Scientist: The target is a homeobox domain-containing protein from Helobdella robusta.
Target sequence: RKKKTRTVFSRNQVFQLESIFDLKRYLSSSERAGLATTLRLTETQVKIWFQNRRNKWKRQIASELENTN
Starting antibody Fv, VH and VL: VH: QVQLVESGGGSVQPGRSLRLSCEASGFTFSNSLMHWVRQPPGKGLEWVSSISPSGIPSAYADSVKGRFTISRDNARNSLYLQMNSLRLEDTAFYYCAKTDYEDGFDFLAFQYWGQGTLVTVSS VL: QSVLTQPPSASGTPGQRVTISCSGSSSDTVIVFVYWYQQLPGTAPKLLIYRNNNRPSGVPDRFSGSRSGTSASLAISGLRSEDEADYYCAALGFTENTYGVFGTGTKVTVL

This is the structural model for those sequences.
């Protein structure tokens, strides 16, 4: 049976993570640790969130580059 | 009514320091990505620095890395730019700007700007 | 060092259409989303267009933006004397961090 593990981020956690992603797409280890402490998340949760968000960002860019007028 | 008011500009010699301030009102400052943009008199716009709503992380133009430090005090609705080791090419009007955050691609949507404060670096 | 190149000037008579180009010269500047600013003499810049073709509230629809390939364009239709200003494009750069790159600027003159 497939085990489903999914972190549910609060609305404030998502807002903070998105704001940081706009400024910086890759965090240093110290920045990730500080952010995890501030948001009451594990460093692994922050790492995975940024990995998933970078993948979404790449797809958004690819879609926009295909959209020509 | 959104307001951004810069202060702290002035004339200084090369190698000296200045600290700019931007006082914000009319919006939830702690939710906003904040920016410094400069413009030498009679010349074009140059992005200088940006800071996340929580204060970490921040980003800098290559021309100011290691010399300038952006910071914020969300309790005072204030944004700062500490400018060290000033050079002649740092002479400019310095603007404080904000965006409303909606999407990861709204970074450059500076909807509100202050009036600017002049920094003159001359010997 | 990223640069967005614009023509230094453009002009038209009232009622004409003026276009301003914006093109990147660096591989690390991604012209996916382009922003346009109007700057009247002695004032702070005003956001005119965001994310290629969107107008903030209060910006007339005679201002329009577009993007094609590695370049972008601002069009001003029905040119008016109050449109005489400097215009800047901006786009995102992506090296280690997101950073803004402003264009070289275009002075629009109404004849």
């Amino acid at each position: 049976r497939k085990k489903k593990t999914r972190t549910v981020f609060s609305r404030n956690q998502v807002f903070q993570l998105e704001s940081i992603f706009d400024l910086k797409r890759y965090l240093s280890s110290s920045e990730r640790a500080g952010l995890a402490t501030t948001l009451r998340l594990t460093e692994t949760q922050v790492k995975i969130w940024f990995q998933n968000r970078r993948n979404k960002w790449k797809r958004q860019i690819a879609s926009e580059l295909e959209n020509t007028n | 009514q959104v307001q951004l008011v810069e202060s702290g500009g002035g004339s200084v010699q090369p190698g000296r320091s200045l600290r700019l301030s931007c006082e914000a009102s009319g919006f939830t400052f702690s939710n906003s990505l904040m920016h410094w943009v400069r413009q030498p008199p009679g010349k074009g716009l140059e992005w200088v620095s940006s800071i996340s709503p929580s204060g970490i992380p921040s980003a800098y133009a290559d021309s100011v890395k290691g010399r300038f430090t952006i910071s914020r005090d969300n309790a005072r609705n204030s944004l700062y730019l500490q400018m060290n080791s000033l050079r002649l090419e740092d002479t400019a009007f310095y603007y404080c700007a904000k965006t409303d955050y909606e999407d990861g691609f709204d970074f450059l949507a500076f909807q509100y700007w202050g009036q600017g404060t002049l920094v003159t670096v001359s010997s | 060092q990223s640069v967005l190149t614009q023509p230094p000037s453009a002009s038209g008579t009232p009622g004409q259409r003026v276009t301003i180009s914006c093109s990147g010269s660096s591989s690390d500047t991604v012209i996916v989303f382009v922003y346009w600013y109007q700057q009247l003499p002695g004032t702070a810049p005003k956001l005119l267009i965001y994310r290629n073709n969107n107008r903030p509230s209060g910006v007339p629809d005679r201002f329009s933006g577009s993007r094609s390939g590695t370049s972008a364009s601002l069009a001003i239709s029905g040119l008016r004397s109050e449109d005489e200003a400097d215009y800047y494009c901006a786009a995102l750069g992506f090296t280690e961090n997101t950073y803004g790159v402003f264009g070289t600027g275009t002075k629009v003159t109404v004849l």
Every structure and every binding effect discussed here is inferred by computation; none has been observed in an experiment.

Scientist: Numbering each chain straight through, the first step makes one replacement in CDR-H2, VH S52L. How does it fare?

Colleague: It is predicted to diminish binding severely, so the starting design remains the incumbent. VH S52 only grazes the target's I20 and L23. With leucine there, the model can't place the complex reliably, so no new contacts can be read. Perhaps the larger side chain doesn't fit, even beside greasy neighbours.

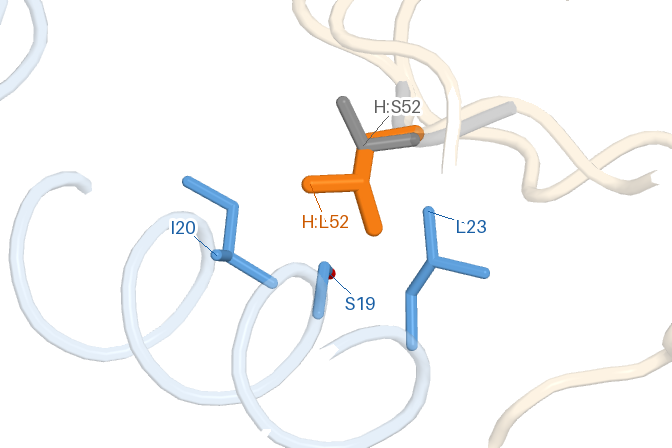
VH S52L laid onto the earlier design's pose, with the old side chain gray, the new one orange and target residues S19, I20 and L23 blue. Throughout, dashed lines are the polar contacts of just the one model drawn; a bond that most other predictions lack is treated as absent in the text.

Scientist: Next is VL F94Y, in CDR-L3. What does the added hydroxyl do?

Colleague: It is predicted to be harmless, with no real gain either, and the incumbent stays. VL F94 lies against the target's W57, and Y94 does the same. Both are aromatic, which is probably what counts beside a tryptophan.

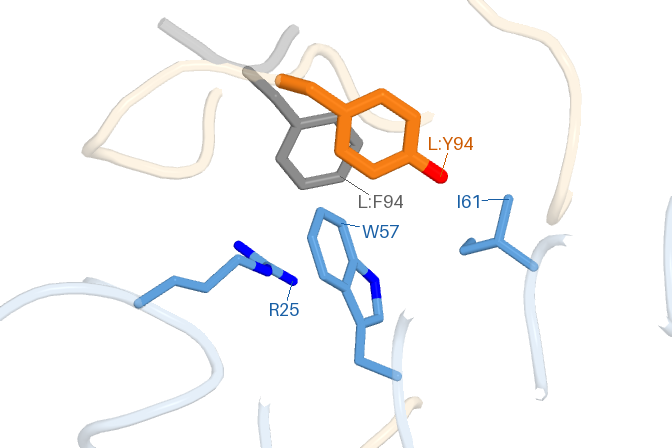
VL F94Y beside target residues R25, W57 and I61.

Scientist: Now two replacements at once: VH S52R in CDR-H2 and VH Y101D in CDR-H3.

Colleague: The pair underperforms the incumbent in silico by a wide margin and is dropped. VH Y101 had been resting on the target's F15 and S19, while S52 made only light contact with I20 and L23. Neither new side chain gets a trustworthy position. Aspartate gives up the tyrosine's aromatic surface, a likely loss beside F15, but the damage can't be divided between the two.

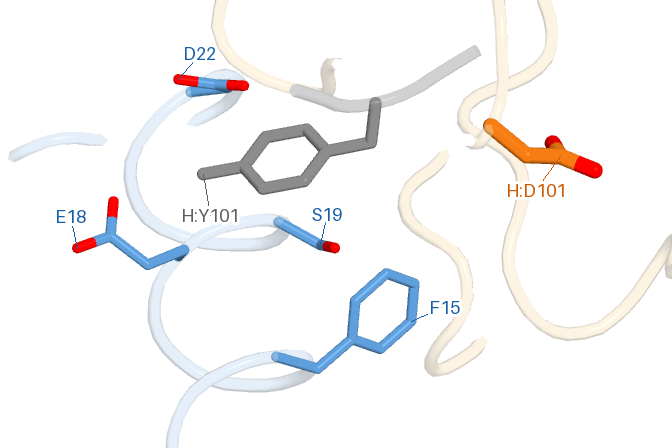
VH Y101D laid onto the earlier design's pose, near target residues F15, E18, S19 and D22.

Scientist: VH Y101D returns in the next step, this time with VH S54R in CDR-H2.

Colleague: This version is expected to be a weaker binder than the incumbent, which is kept. VH S54 has little to lose, only a light touch on the target's Q16, whereas Y101 again gives up F15 and S19. The predicted complex is again too uncertain to show what R54 or D101 would do. D101 would also bring negative charge close to the target's acidic E18 and D22, a plausible handicap.

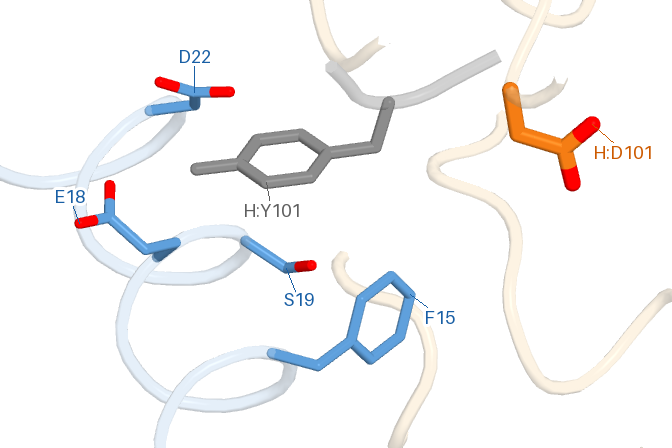
VH Y101D laid onto the earlier design's pose, with target residues F15, E18, S19 and D22.

Scientist: What if the same CDR-H3 position takes a positive charge instead, as VH Y101R alone?

Colleague: VH Y101R outperforms the incumbent in silico and replaces it. R101 keeps the contacts with the target's F15 and S19, adds E18 and D22, and forms salt bridges with both acids. Opposite charges probably explain the gain, and since this is a single replacement, the credit belongs to it.

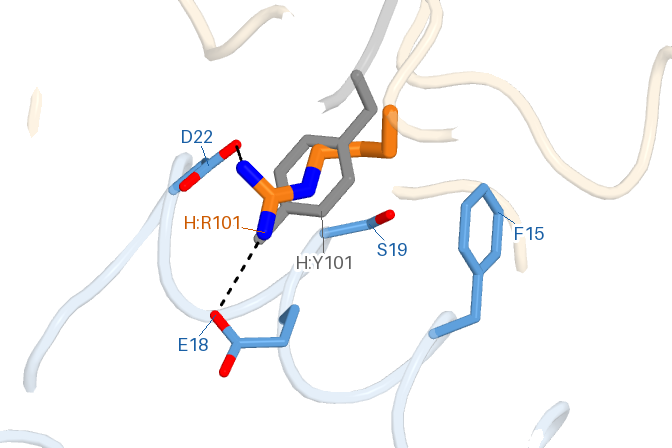
VH Y101R among target residues F15, E18, S19 and D22.

Scientist: With R101 in place, the next step changes two neighbours in CDR-L1: VL V32Y and VL F33L.

Colleague: Together they are predicted to be harmful, so the R101 design stays. VL V32 sits on the target's I61 and E64; Y32 holds I61 and reaches L65 but leaves E64. L33 keeps F33's contact with E64. The larger, more polar tyrosine may suit this spot less well, though the pair doesn't settle which change costs more.

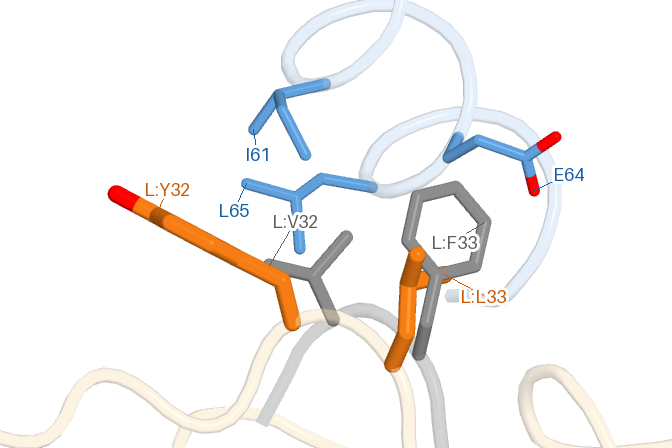
VL V32Y and F33L near target residues I61, E64 and L65.

Scientist: VH G104P is next, in CDR-H3. The glycine has no steady contact with the target. Does proline find one?

Colleague: Only faint ones, and the design is expected to be a weaker binder; the incumbent holds. P104 brushes the target's D22, R53 and Q60, while VH R101 loses its contact with S19. Proline is stiffer than glycine, so it may disturb the loop that carries R101.

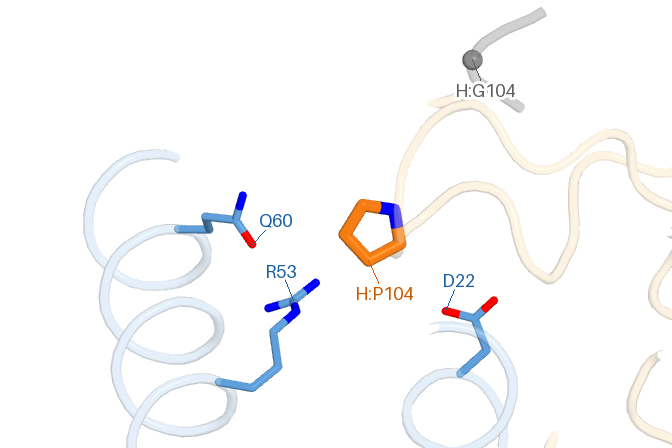
VH G104P, with the old binder laid onto the new pose, near target residues D22, R53 and Q60.

Scientist: Two CDR-H2 replacements follow: VH S50K and VH S54T.

Colleague: They are predicted to diminish binding greatly, and the incumbent is unchanged. VH S50 skims the target's L23, and S54 makes light contact with Q16, I20 and T38. After the change, the model has no dependable arrangement to offer. A long, charged lysine beside a leucine is one likely problem, but T54's share is unknown.

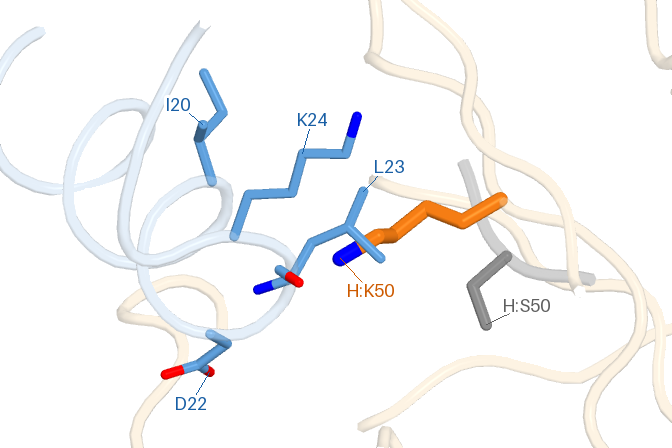
VH S50K laid onto the earlier design's pose, near target residues I20, D22, L23 and K24.

Scientist: VH S52L comes back, now joined by VH S58G, also in CDR-H2.

Colleague: This pair falls far short of the incumbent in silico and goes no further. VH S58 uses its backbone to hydrogen-bond the target's K24, and S52 lightly touches I20 and L23. Neither L52 nor G58 can be placed with confidence. L52 also did badly by itself on the starting design, so it is a reasonable suspect; G58 isn't tested separately.

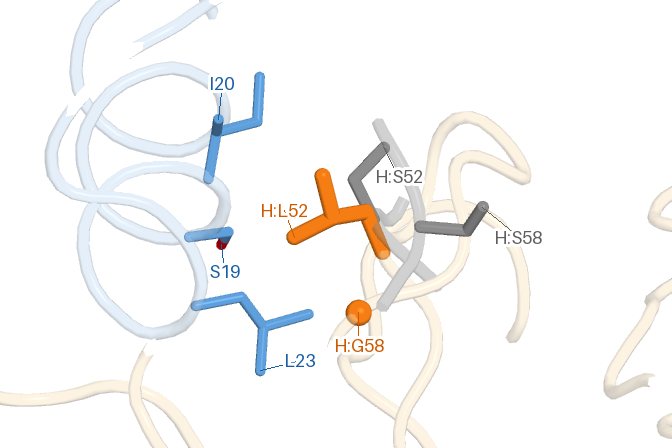
VH S52L and S58G, with target residues S19, I20 and L23.

Scientist: Next, VH L33D in CDR-H1 is combined with VH S58K in CDR-H2.

Colleague: The combination is predicted to be very harmful, leaving the incumbent where it was. VH L33 packs against the target's L23, and S58 offers that backbone hydrogen bond to K24. The new model is too unsure to show either replacement at work. A charged aspartate is a poor match for a leucine, and K58 would put like charge near K24; either could contribute.

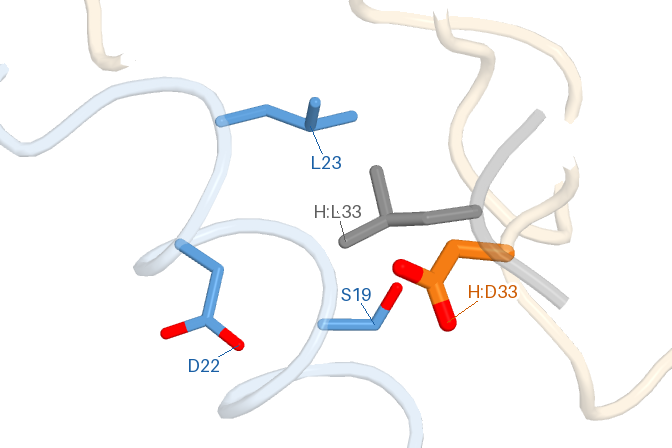
VH L33D near target residues S19, D22 and L23.

Scientist: Two more in CDR-H2: VH S54G and VH P57I.

Colleague: This pair is predicted to boost binding and becomes the incumbent. I57 covers the same target residues as P57 did: I20, L23, K24 and E31. G54 keeps only a light touch on Q16, but the neighbouring VH I56 now packs on T38. That extra contact may help, though the two replacements can't be credited separately.

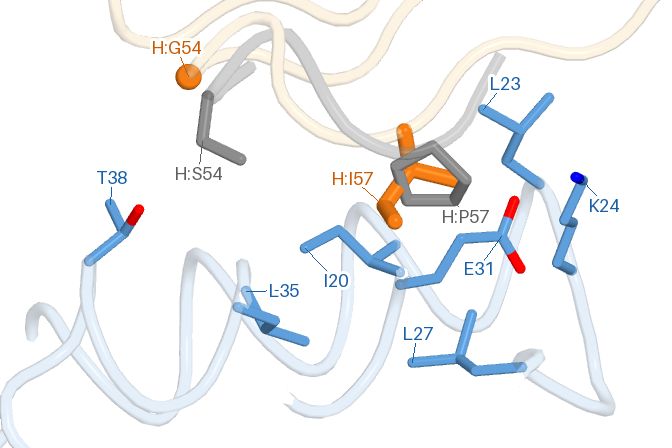
VH S54G and P57I around target residues I20, L23, K24, L27, E31, L35 and T38.

Scientist: From that design, the next step pairs VH S58L with VL V32L in CDR-L1.

Colleague: It underperforms in silico, so both are discarded. VH L58 merely grazes the target's K24, where S58 had its backbone hydrogen bond. VL L32 stays on I61 but loses V32's contacts with E64 and L65. Contact is lost on both chains, which fits the result without saying which loss matters more.

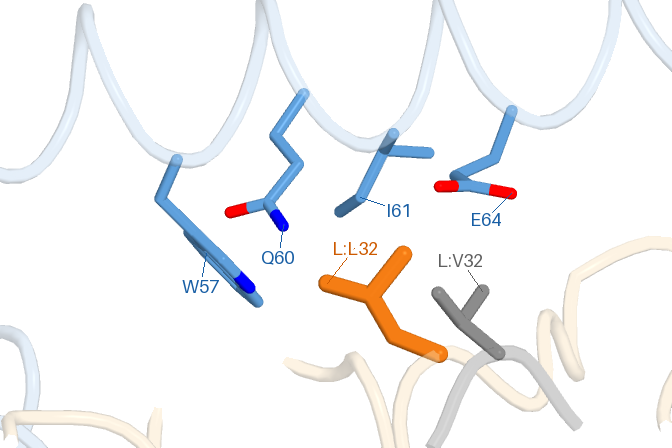
VL V32L, with the old binder laid onto the new pose, near target residues W57, Q60, I61 and E64.

Scientist: Now VH S52N in CDR-H2 goes in with VL E96V in CDR-L3.

Colleague: The new design is expected to be a stronger binder and takes over as the incumbent. VH N52 hydrogen-bonds the target's Q16 and packs on S19 and I20, and the backbone of VH G54 also bonds to Q16. There are costs: VL V96 has a looser hold on Y26 than E96 did, and VH I57 and A59 let go of L23. Asparagine's polar side chain suits Q16, which probably helps, but E96V's part is unresolved.

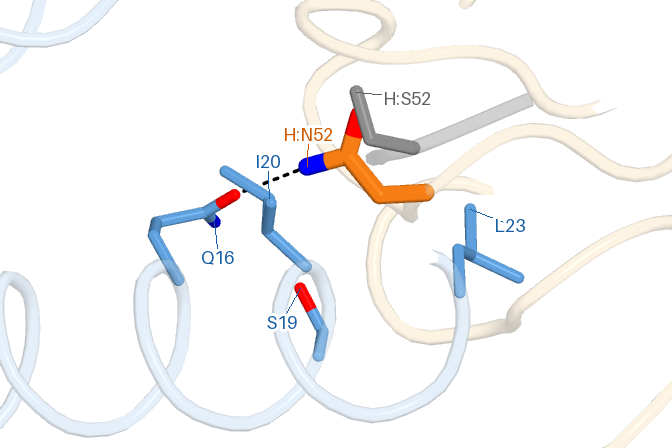
VH S52N near target residues Q16, S19, I20 and L23.

Scientist: Next are VH P53A and VH I57L, both in CDR-H2.

Colleague: They are predicted to weaken binding by a large margin, and the incumbent survives. VH P53 rests on the target's F15 and S19; A53 keeps only F15. L57 holds I20, K24 and E31 and even regains L23, as does VH A59. Against that, VH S58 loses its backbone bond to K24, and VL R67 its bond to the backbone of E64. Those lost bonds may outweigh the regained greasy contact.

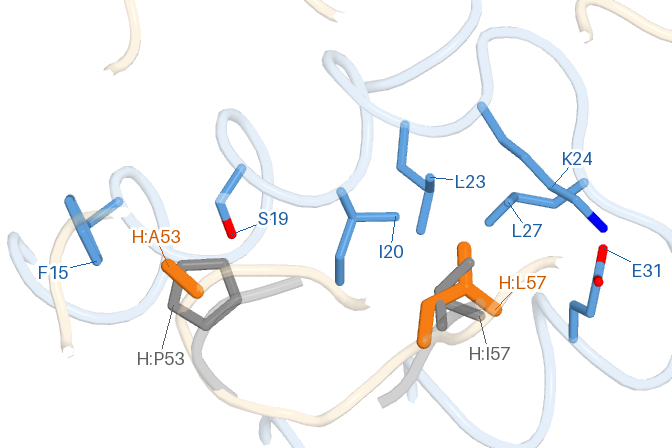
VH P53A and I57L among target residues F15, S19, I20, L23, K24, L27 and E31.

Scientist: VH P53A appears again, with VH N52S restoring the original serine.

Colleague: This is another pair predicted to be harmful, and neither change is kept. VH S52 still packs on the target's S19 and I20 but loses the hydrogen bond to Q16. A53 stays on F15 and makes a backbone hydrogen bond to S19, which VH L33 now touches too. Those gains don't appear to compensate. Losing the bond to Q16 is one possible reason, with P53A mixed in.

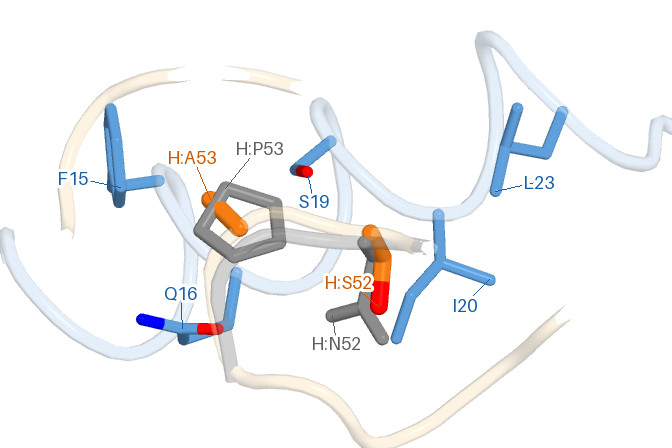
VH N52S and P53A near target residues F15, Q16, S19, I20 and L23.

Scientist: Then VH P53A by itself should separate the two. What happens?

Colleague: Alone, it is still expected to make a weaker binder, so P53 stays in the incumbent. A53 keeps the target's F15 but loses the packing on S19. Alanine is smaller than proline and offers less surface, a simple explanation for the drop.

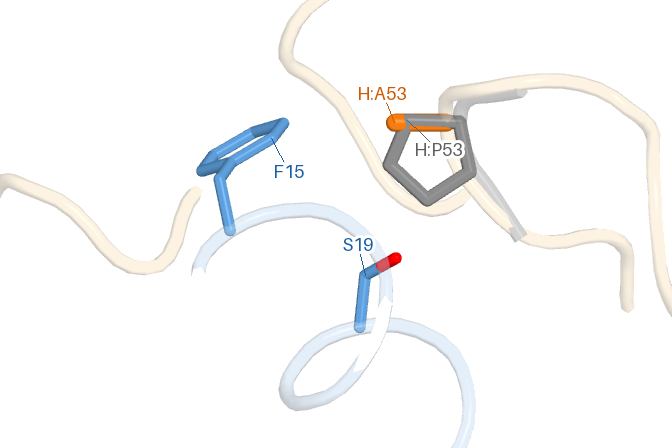
VH P53A with target residues F15 and S19.

Scientist: The next step trims two aromatics: VH F107A in CDR-H3 and VL F33L in CDR-L1.

Colleague: The predictions put it level with the incumbent, which therefore stays. VH A107 still packs on the target's D22 but loses L23, and VL L33 keeps E64. Elsewhere, VL V32 loses its packing on E64, and VL R67 its bond to that residue's backbone. The contacts alone don't explain why so many losses carry no predicted cost.

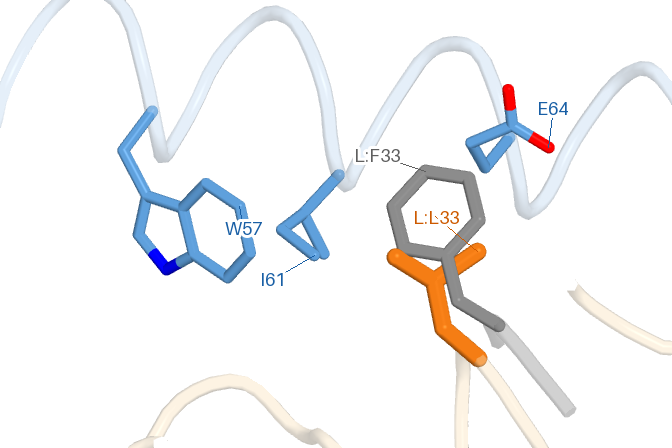
VL F33L near target residues W57, I61 and E64.

Scientist: Which design is the overall best, then?

Colleague: The one carrying VH S52N, S54G, P57I and Y101R with VL E96V. It is predicted to bind far better than the starting design, though confidence in its modelled interface is only moderate.
Final design, VH and VL: VH: QVQLVESGGGSVQPGRSLRLSCEASGFTFSNSLMHWVRQPPGKGLEWVSSINPGGIISAYADSVKGRFTISRDNARNSLYLQMNSLRLEDTAFYYCAKTDREDGFDFLAFQYWGQGTLVTVSS VL: QSVLTQPPSASGTPGQRVTISCSGSSSDTVIVFVYWYQQLPGTAPKLLIYRNNNRPSGVPDRFSGSRSGTSASLAISGLRSEDEADYYCAALGFTVNTYGVFGTGTKVTVL

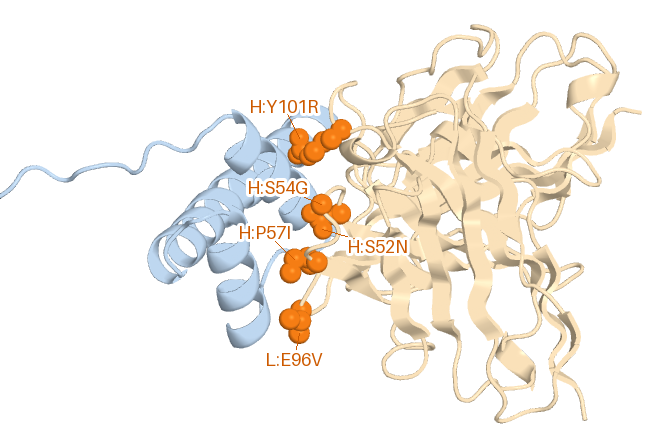
The whole final complex, target pale blue and binder pale orange, with the side chains that differ from the start as orange spheres.

Scientist: What does this target want from a binder?

Colleague: The predictions favor a positive charge at VH 101, facing the target's E18 and D22. Arginine there is the clearest single gain, while aspartate failed in both pairs that included it. R101 does sit near the target's R53, so more positive charge nearby could be risky.

In CDR-H2, they favor a compact polar residue at VH 52, ideally asparagine reaching Q16, and they disfavor leucine. Proline at 53 is worth keeping, because alanine alone costs predicted binding. G54 and I57 work well as a pair. L57 was tried only alongside P53A, but that pair fared worse than P53A alone, which hints at isoleucine over leucine. Serine at 58 is the cautious choice: its backbone bonds to K24, and every pair that changed it lost ground. Lysine at 50 looks unwise, though it was never tested alone.

VH L33 gives L23 a greasy partner, and G104 seems better left flexible. F107 may be open to change, since alanine came at no predicted cost when paired with VL F33L.

On VL, position 94 needs an aromatic against W57, and phenylalanine and tyrosine do equally well. Valine at 32 suits I61, E64 and L65 better than the tyrosine or leucine pairs did. VL R67 and T98 add hydrogen bonds to E64 and R25, but neither was varied, so their importance is still a guess.